# Recognition of a Streptomyces N-Acetyltransferase by a Helical Minibinder

The target is an N-acetyltransferase from an unclassified Streptomyces; the sequence shown may be one domain of it.

Target sequence: MPELQRLRPDHAPALLAFERENRAYFAASVPDRGDDYFTHFDALHAERLAEQAEGVCHFHLLVDPEGEILGRFNLVDVEDGAADLGFRMAEKATKRGLATTAVRRLCTLAATEYGLTALHASAALDNTASRTVLTRTGFAPTGEEVWLSDRPGLRYVLDIARRS

Starting binder, 74 residues: SEKEVMKVFFQNKEVYLYYFNIYTKYLKEGKVEEFEEFMVKEIYKVAKDEEIAKKFAKKYTYYLHLLYKMVEIN

Predicted structure:
Amino acid sequence: MPELQRLRPDHAPALLAFERENRAYFAASVPDRGDDYFTHFDALHAERLAEQAEGVCHFHLLVDPEGEILGRFNLVDVEDGAADLGFRMAEKATKRGLATTAVRRLCTLAATEYGLTALHASAALDNTASRTVLTRTGFAPTGEEVWLSDRPGLRYVLDIARRS
Amino acid sequence: SEKEVMKVFFQNKEVYLYYFNIYTKYLKEGKVEEFEEFMVKEIYKVAKDEEIAKKFAKKYTYYLHLLYKMVEIN
Repeated sequence: MPELQRLRPDHAPALLAFERENRAYFAASVPDRGDDYFTHFDALHAERLAEQAEGVCHFHLLVDPEGEILGRFNLVDVEDGAADLGFRMAEKATKRGLATTAVRRLCTLAATEYGLTALHASAALDNTASRTVLTRTGFAPTGEEVWLSDRPGLRYVLDIARRS
Repeated sequence: SEKEVMKVFFQNKEVYLYYFNIYTKYLKEGKVEEFEEFMVKEIYKVAKDEEIAKKFAKKYTYYLHLLYKMVEIN
């Protein structure tokens, strides 16, 4: 059973491999990270860990029993009880319901461990896979239209607050 | 015109990449407000209207931050 793990220093080699192996696959859906990302990966990994320690972001990996990274699941720009959800899945791990399950677990973790009351997300209109995961996990369009690079997209929101 | 601003800045991937690279440098220095002011001047060259340029500079800076999260963080 894959486990959702908070980002750690020792994740670096497997995470670099994940990003290298899936680079071309991700570039079909989001702009490529660029060569500098891979060249400076260790420094960037340390920056993410520092942001996480400060509580301005919460980073997670979906890890299988063999230690392979199946996806990234992140809460970014933590402010005023809210954060932006971002995620990506390894190509080999898609179409198995794993992203939906991981996002549900992250929403629970966000409410119970991180004290958040709302999550936001963005998805391009033509990113059917991401929009499907958001819809299945209870996110709803806010009505706000955005541009994600040169692609039109939508903002989404999920209320994760306790009942009053 | 607003249509021409949309065409030049919001519907052009190469232009987004150009300003994205500039945005990330300003962001790392904590100068997002200065970047937005720079964008007002850049968009004015097409908009020819200060209020339109200010409106779209604010939007463009916001969308560049969304792109930053997608490309660099997530």

Every structure and every binding effect described here was computed; none was measured.

## Helix 4 along the target's strands

When K69Y was introduced into the starting design, the first current lead, the complex with the target was predicted to be weaker. Lys69, on the binder's helix 4, had packed on the target's Val76 and Asp77 and formed salt bridges with Asp77 and Asp84. Tyr69 instead hydrogen-bonded to Arg48 and Glu51 and packed on Arg48, Phe59 and Val76, while the whole pose shifted. The likely cost was the positive charge, which had suited two acidic residues. The starting design remained the lead.

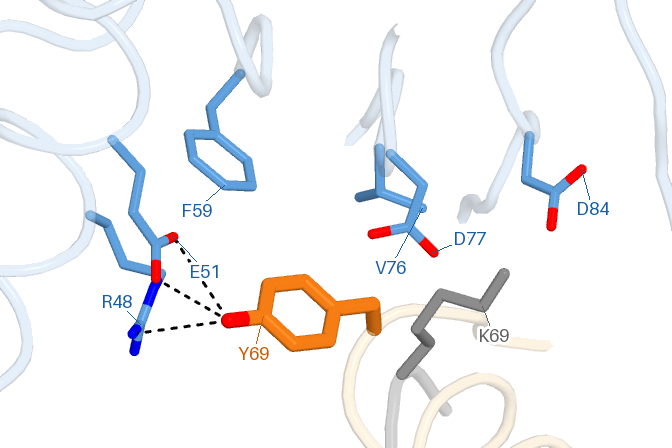
Close-up of K69Y, with the old side chain in gray, the new one in orange and target residues Arg48, Glu51, Phe59, Val76, Asp77 and Asp84 in blue. In every panel, a dashed line is a polar contact in that particular model; some don't hold up in repeat predictions, and the text doesn't count them.

The Y63N mutant was predicted to bind the target less avidly than the current lead. Tyr63, also on helix 4, had packed on the target's Val146 and Trp147, its side chain hydrogen-bonding to the backbone of Glu145. Asn63 reached the backbones of Trp147 and Ser149 and packed on Leu148. The pose moved, and binder residues Met70 and Val71 lost contacts with the loop at Val30 and Pro31. Perhaps the smaller side chain gave up too much packing in this setting. The lead was unchanged.

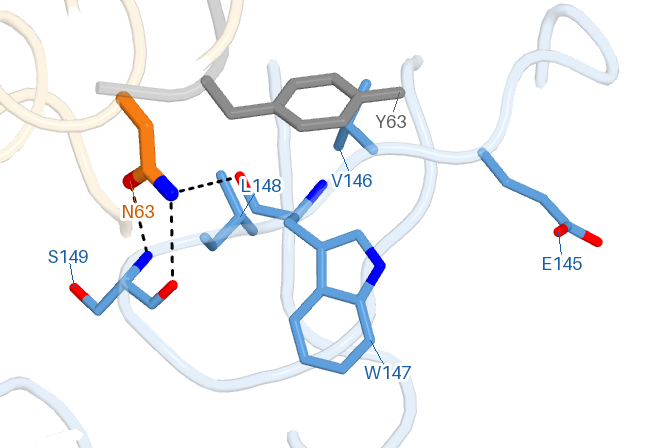
Close-up of Y63N beside target residues Glu145, Val146, Trp147, Leu148 and Ser149.

The next variant joined a helix 1 mutation to two near the C-terminus. Entry for Q11Y/K69F/N74D: relative to the current lead, predicted binding deteriorated. Position 11 packed on the target's Trp147 before and after. Phe69 packed on Arg48 and Val76 but lost the salt bridges of Lys69. Asn74, in the terminal loop, had packed on Gly86 with a backbone hydrogen bond to Arg33; in a shifted pose, Asp74 lay near Tyr25, Ser29 and Asn127 with scarcely any contact. Loss of charge at position 69 may have contributed, but the three effects cannot be separated. The starting design still led.

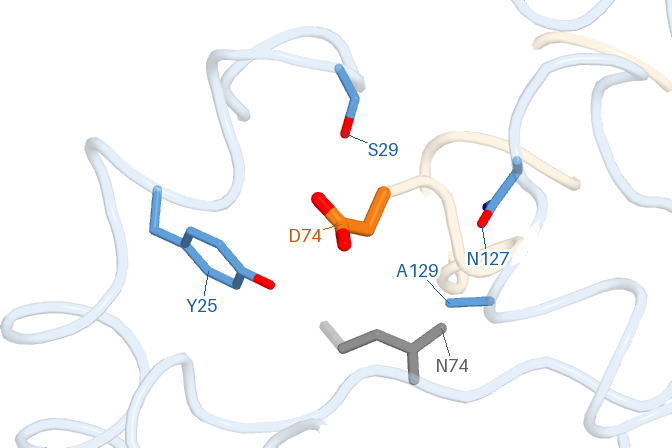
Close-up of N74D from the triple variant, the old binder laid onto the new pose, with target residues Tyr25, Ser29, Asn127 and Ala129.

## The C-terminal end

Y63N/E72Y/N74Y was expected to improve binding, and it became the current lead. Asn63 packed on the target's Val146 and hydrogen-bonded to the backbone of Trp147. Glu72, at the end of helix 4, had made little contact with Arg33, Tyr37 and Arg48; Tyr72 gained a backbone hydrogen bond to Arg33. Tyr74 packed on Val76, Leu85 and Gly86, where Asn74 had touched only Gly86. That wider apolar contact is a plausible source of the gain. Since Y63N alone had been predicted to weaken the starting design, its partners appear to matter, though their shares are unknown.

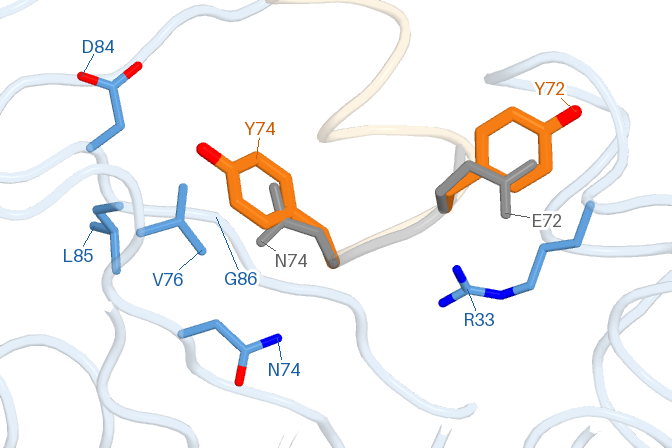
Close-up of N74Y and E72Y with target residues Arg33, Asn74, Val76, Asp84, Leu85 and Gly86.

When I73K was introduced, the complex with the target was predicted to be tighter, and this variant became the current lead. Ile73, on helix 4, had packed on the target's Phe59 and Val76. Lys73 packed on Arg48 and formed a salt bridge with Glu51, while its backbone hydrogen-bonded to the target's Asn74. The new ion pair probably outweighed both the lost apolar contact and the nearby like charge of Arg48.

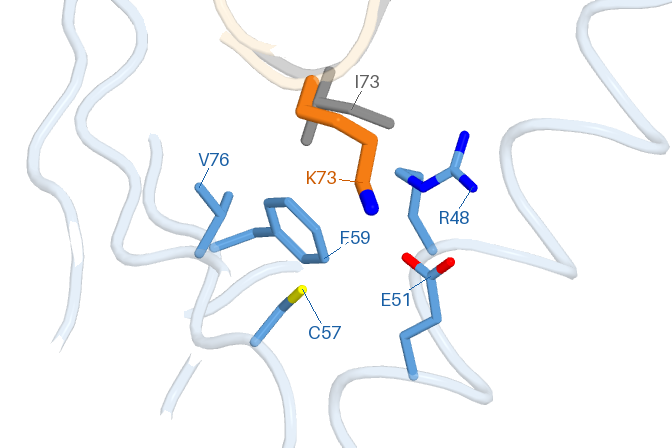
Close-up of I73K with target residues Arg48, Glu51, Cys57, Phe59 and Val76.

## Around Trp147 and the Arg33 loop

The F10L/Y16F/V71I mutant was predicted to bind the target less avidly than the current lead, which therefore stayed in place. Leu10, on helix 1, still packed on the target's Trp147. On helix 2, Tyr16 had packed on Trp147 and Ser149 and hydrogen-bonded through its side chain to the backbone of Trp147; Phe16 kept only the Ser149 contact. Ile71, on helix 4, retained the backbone hydrogen bond to Arg33 but exchanged packing on Val30 and Pro31 for packing on Arg33. Removing the hydroxyl at position 16 may have hurt, but no mutation was isolated.

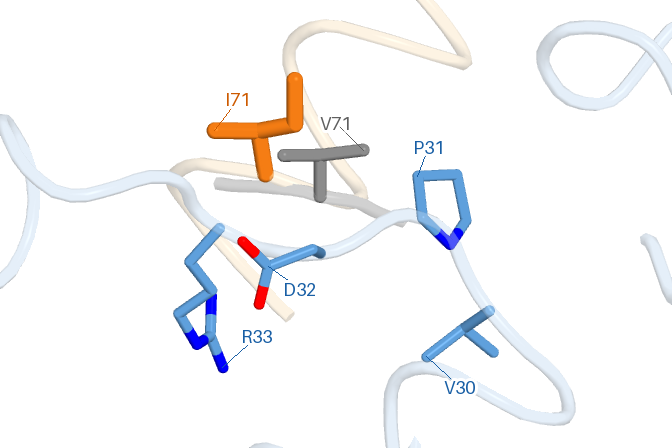
Close-up of V71I with target residues Val30, Pro31, Asp32 and Arg33.

Entry for N63M: relative to the current lead, predicted binding deteriorated. Asn63 had packed on the target's Val146 and Trp147 and hydrogen-bonded to the backbone of Trp147. Met63 packed on Trp147 alone and, being apolar, could not replace the hydrogen bond. The binder's Tyr16 lost its own hydrogen bond to that backbone as well. Losing both polar contacts together may explain the result. Asn63 was kept.

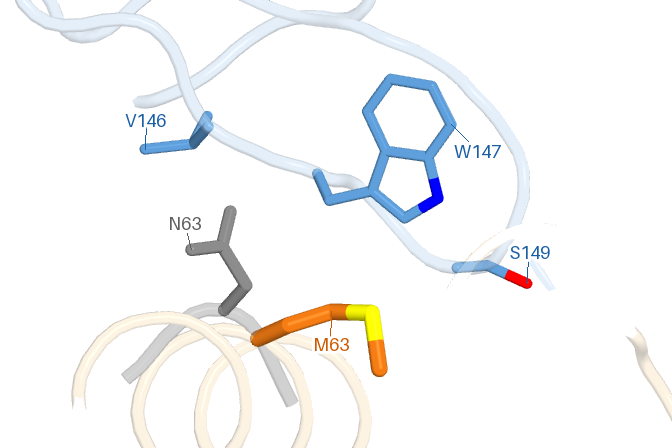
Close-up of N63M with target residues Val146, Trp147 and Ser149.

## The terminal loop and helix 2

Y74F was expected to leave binding much as it was, so the current lead was retained. Tyr74 had packed on the target's Val76, Leu85 and Gly86, with backbone hydrogen bonds to Arg33 and Arg72. Phe74 kept the packing, added Asp84, and held the bond to Arg33. The aromatic ring stayed and the hydroxyl had made no listed side-chain hydrogen bond, which fits the small effect.

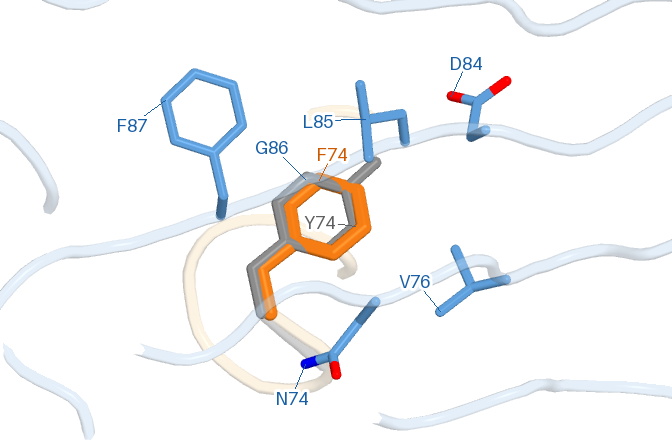
Close-up of Y74F with target residues Asn74, Val76, Asp84, Leu85, Gly86 and Phe87.

When Y16W was introduced, the complex with the target was predicted to be tighter, and the variant became the current lead. Tyr16 had packed on the target's Trp147 and Ser149 and hydrogen-bonded to the backbone of Trp147. Trp16 kept that packing, extended it to Asp150, and hydrogen-bonded through its side chain to the backbone of Ser149. A larger aromatic side chain that still offers a polar group probably suits this site.

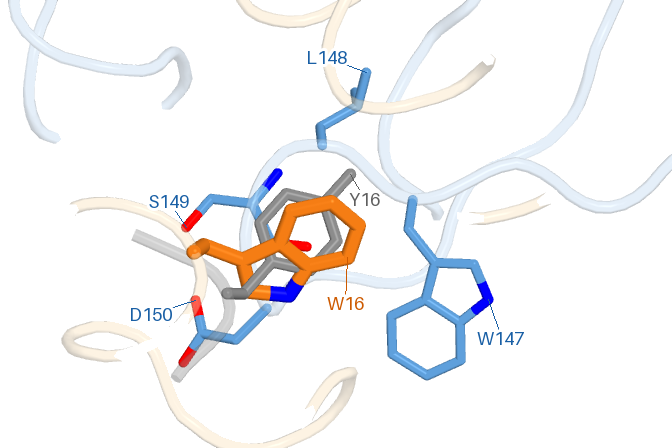
Close-up of Y16W with target residues Trp147, Leu148, Ser149 and Asp150.

The F10V/N63M/Y74T mutant was predicted to bind the target about as well as the current lead, which stayed in place. Val10 still packed on the target's Trp147, and Met63 on Val146 and Trp147, without the hydrogen bond of Asn63. Tyr74 had by now gained a hydrogen bond to Asp84; Thr74 lost it, packing on Gly86 and Phe87 with backbone hydrogen bonds to Arg33 and Arg88. Here Trp16 kept its place, which may be why Met63 was better tolerated, although compensation among the three mutations is equally possible.

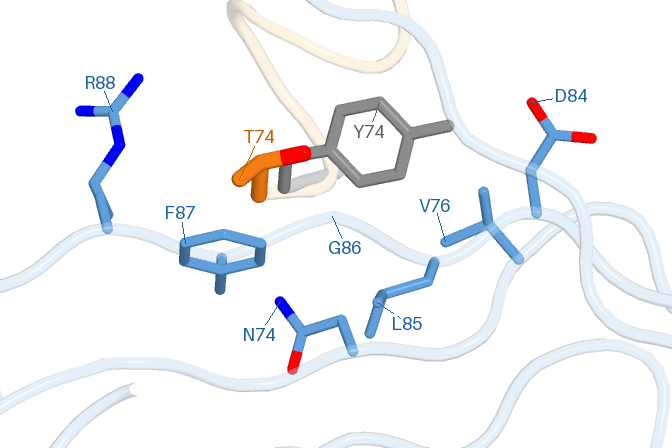
Close-up of Y74T with target residues Asn74, Val76, Asp84, Leu85, Gly86, Phe87 and Arg88.

Entry for Y74R: relative to the current lead, predicted binding persisted almost unchanged, and Tyr74 was retained. Arg74 gave up the packing on the target's Val76 and Leu85 and the hydrogen bond to Asp84. It packed on Gly86 and Phe87 and kept the backbone hydrogen bond to Arg33. That shared backbone contact, which does not depend on side-chain type, may help explain the tolerance.

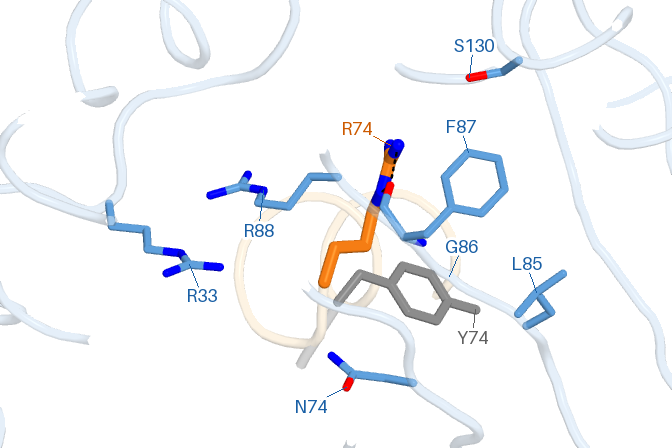
Close-up of Y74R with target residues Arg33, Asn74, Leu85, Gly86, Phe87, Arg88 and Ser130.

## The helical face from Val30 to Trp147

W16T/M70Q/V71F was expected to weaken binding, and the current lead was kept. Thr16 made only slight contact with the target's Ser149, losing the packing on Trp147 and Asp150. Met70, on helix 4, had packed on Val30, Pro31 and Leu148; the polar Gln70 touched Pro31 alone. Phe71 held the contacts of Val71 with Arg33. The small side chain at position 16 and the polar one at position 70 are both plausible causes, but they were not tested apart.

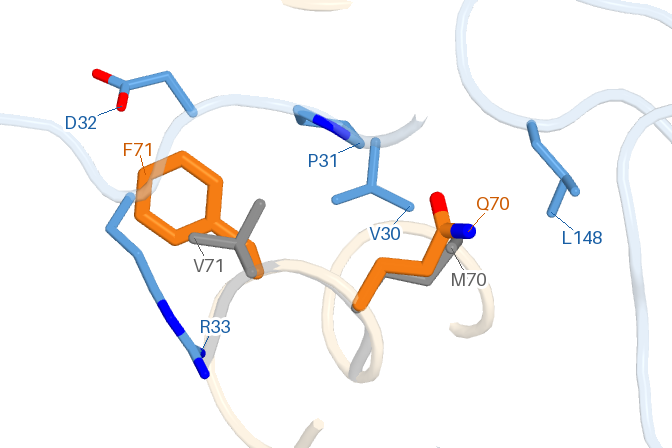
Close-up of M70Q and V71F with target residues Val30, Pro31, Asp32, Arg33 and Leu148.

When N63Y was introduced, the complex with the target was predicted to be little different, and the lead did not change. Tyr63 packed on the target's Val146 and Trp147, as Asn63 had, and its side chain hydrogen-bonded to the backbone of Glu145 instead of Trp147. One polar contact thus replaced another, consistent with the near-equal result.

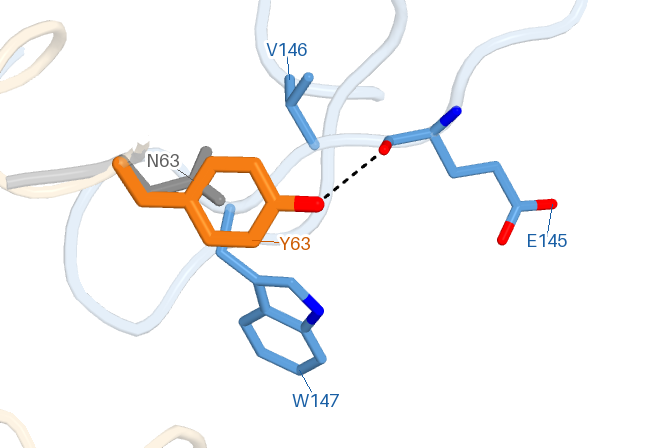
Close-up of N63Y with target residues Glu145, Val146 and Trp147.

The V8S/Q11M/L66I mutant was predicted to bind the target about as well as the current lead, which was retained. Position 8, on helix 1, had no steady target contact with either residue, and position 11 only grazed Trp147 and Asp150. On helix 4, Leu66 had packed on the target's Ser122, Val146 and Leu148, whereas Ile66 kept only Val146. The contacts do not show why this loss cost so little.

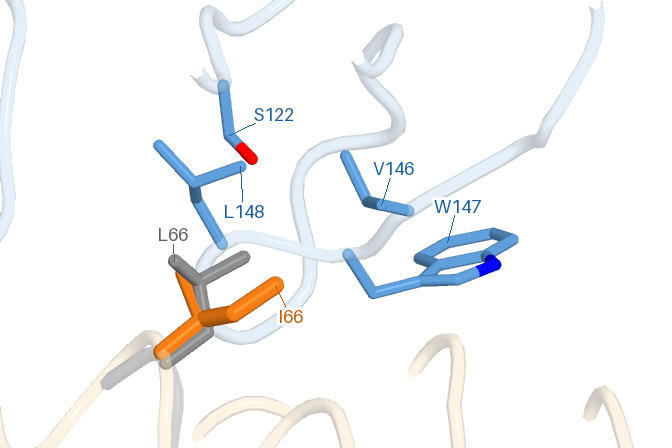
Close-up of L66I with target residues Ser122, Val146, Trp147 and Leu148.

Entry for F10Y/W16Y/Y74N: relative to the current lead, predicted binding deteriorated, so the lead stood. Tyr10 still packed on the target's Trp147. Tyr16 packed on Ser149 and hydrogen-bonded to the backbone of Trp147, but lost the packing on Trp147 and Asp150. Asn74 kept Gly86 and the backbone bond to Arg33. The smaller aromatic at position 16 is a reasonable suspect, since Y16W alone had been predicted to help, but the combination leaves this open.

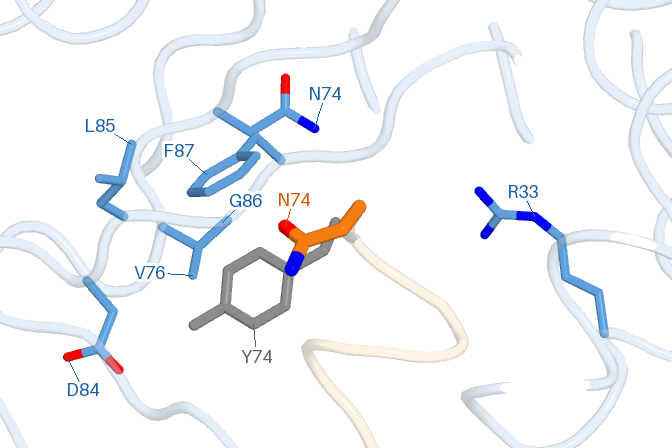
Close-up of Y74N with target residues Arg33, Asn74, Val76, Asp84, Leu85, Gly86 and Phe87.

M6L was expected to leave binding much as it was, and Met6 was retained. Met6, on helix 1, had packed on the target's Trp147; Leu6 only grazed it, while the binder's Gln11 gained packing there. That neighboring contact may have compensated.

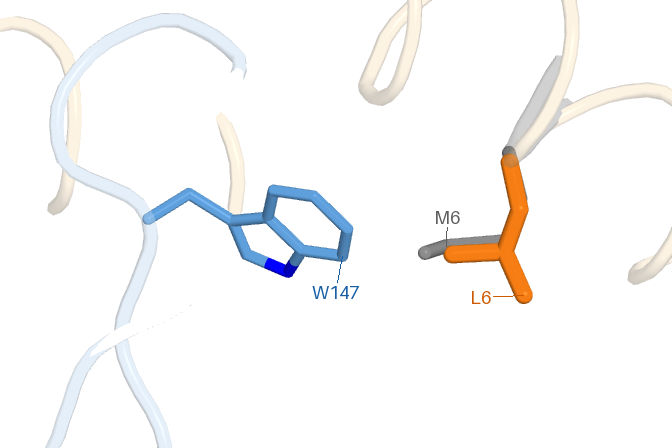
Close-up of M6L with target residue Trp147.

## The assembled interface

The overall best was the Y16W variant, carrying Y16W/Y63N/E72Y/I73K/N74Y relative to the starting design. It was predicted to bind far better than that design, through a confidently modelled interface.

Final binder: SEKEVMKVFFQNKEVWLYYFNIYTKYLKEGKVEEFEEFMVKEIYKVAKDEEIAKKFAKKYTYNLHLLYKMVYKY

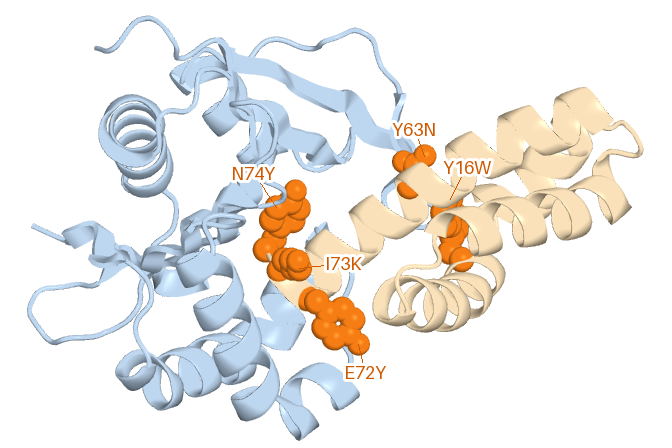
The whole final complex, with the target in pale blue, the binder in pale orange and the side chains that differ from the start as orange spheres.

## What this target wants from a binder

The predictions favor a large aromatic side chain at position 16, against the target's Trp147, Ser149 and Asp150. Trp did better than Tyr in the direct comparison; Phe, Thr and a return to Tyr appeared only in weaker combinations.

They also favor Lys at position 69, facing Asp77 and Asp84, and at position 73, where it can pair with Glu51. Uncharged aromatics at position 69 are best avoided, although only Tyr was tested alone.

Position 63 depends on its surroundings. Asn served the final design, Tyr was nearly equivalent there, and Met was unfavorable before Trp16 was present but tolerated later in a combination. Position 74 is permissive: Tyr, Phe and Arg came out alike, and Thr was tolerated in company. Asp and Asn there were part of weaker combinations, so their own effects are uncertain, as is the separate value of Tyr72.

Apolar contact at positions 6, 10, 66 and 70 lines the rest of the site. Modest changes at 6 and 66 were tolerated, the latter within a combination, while a polar residue at position 70 carries a suspected but unproven risk.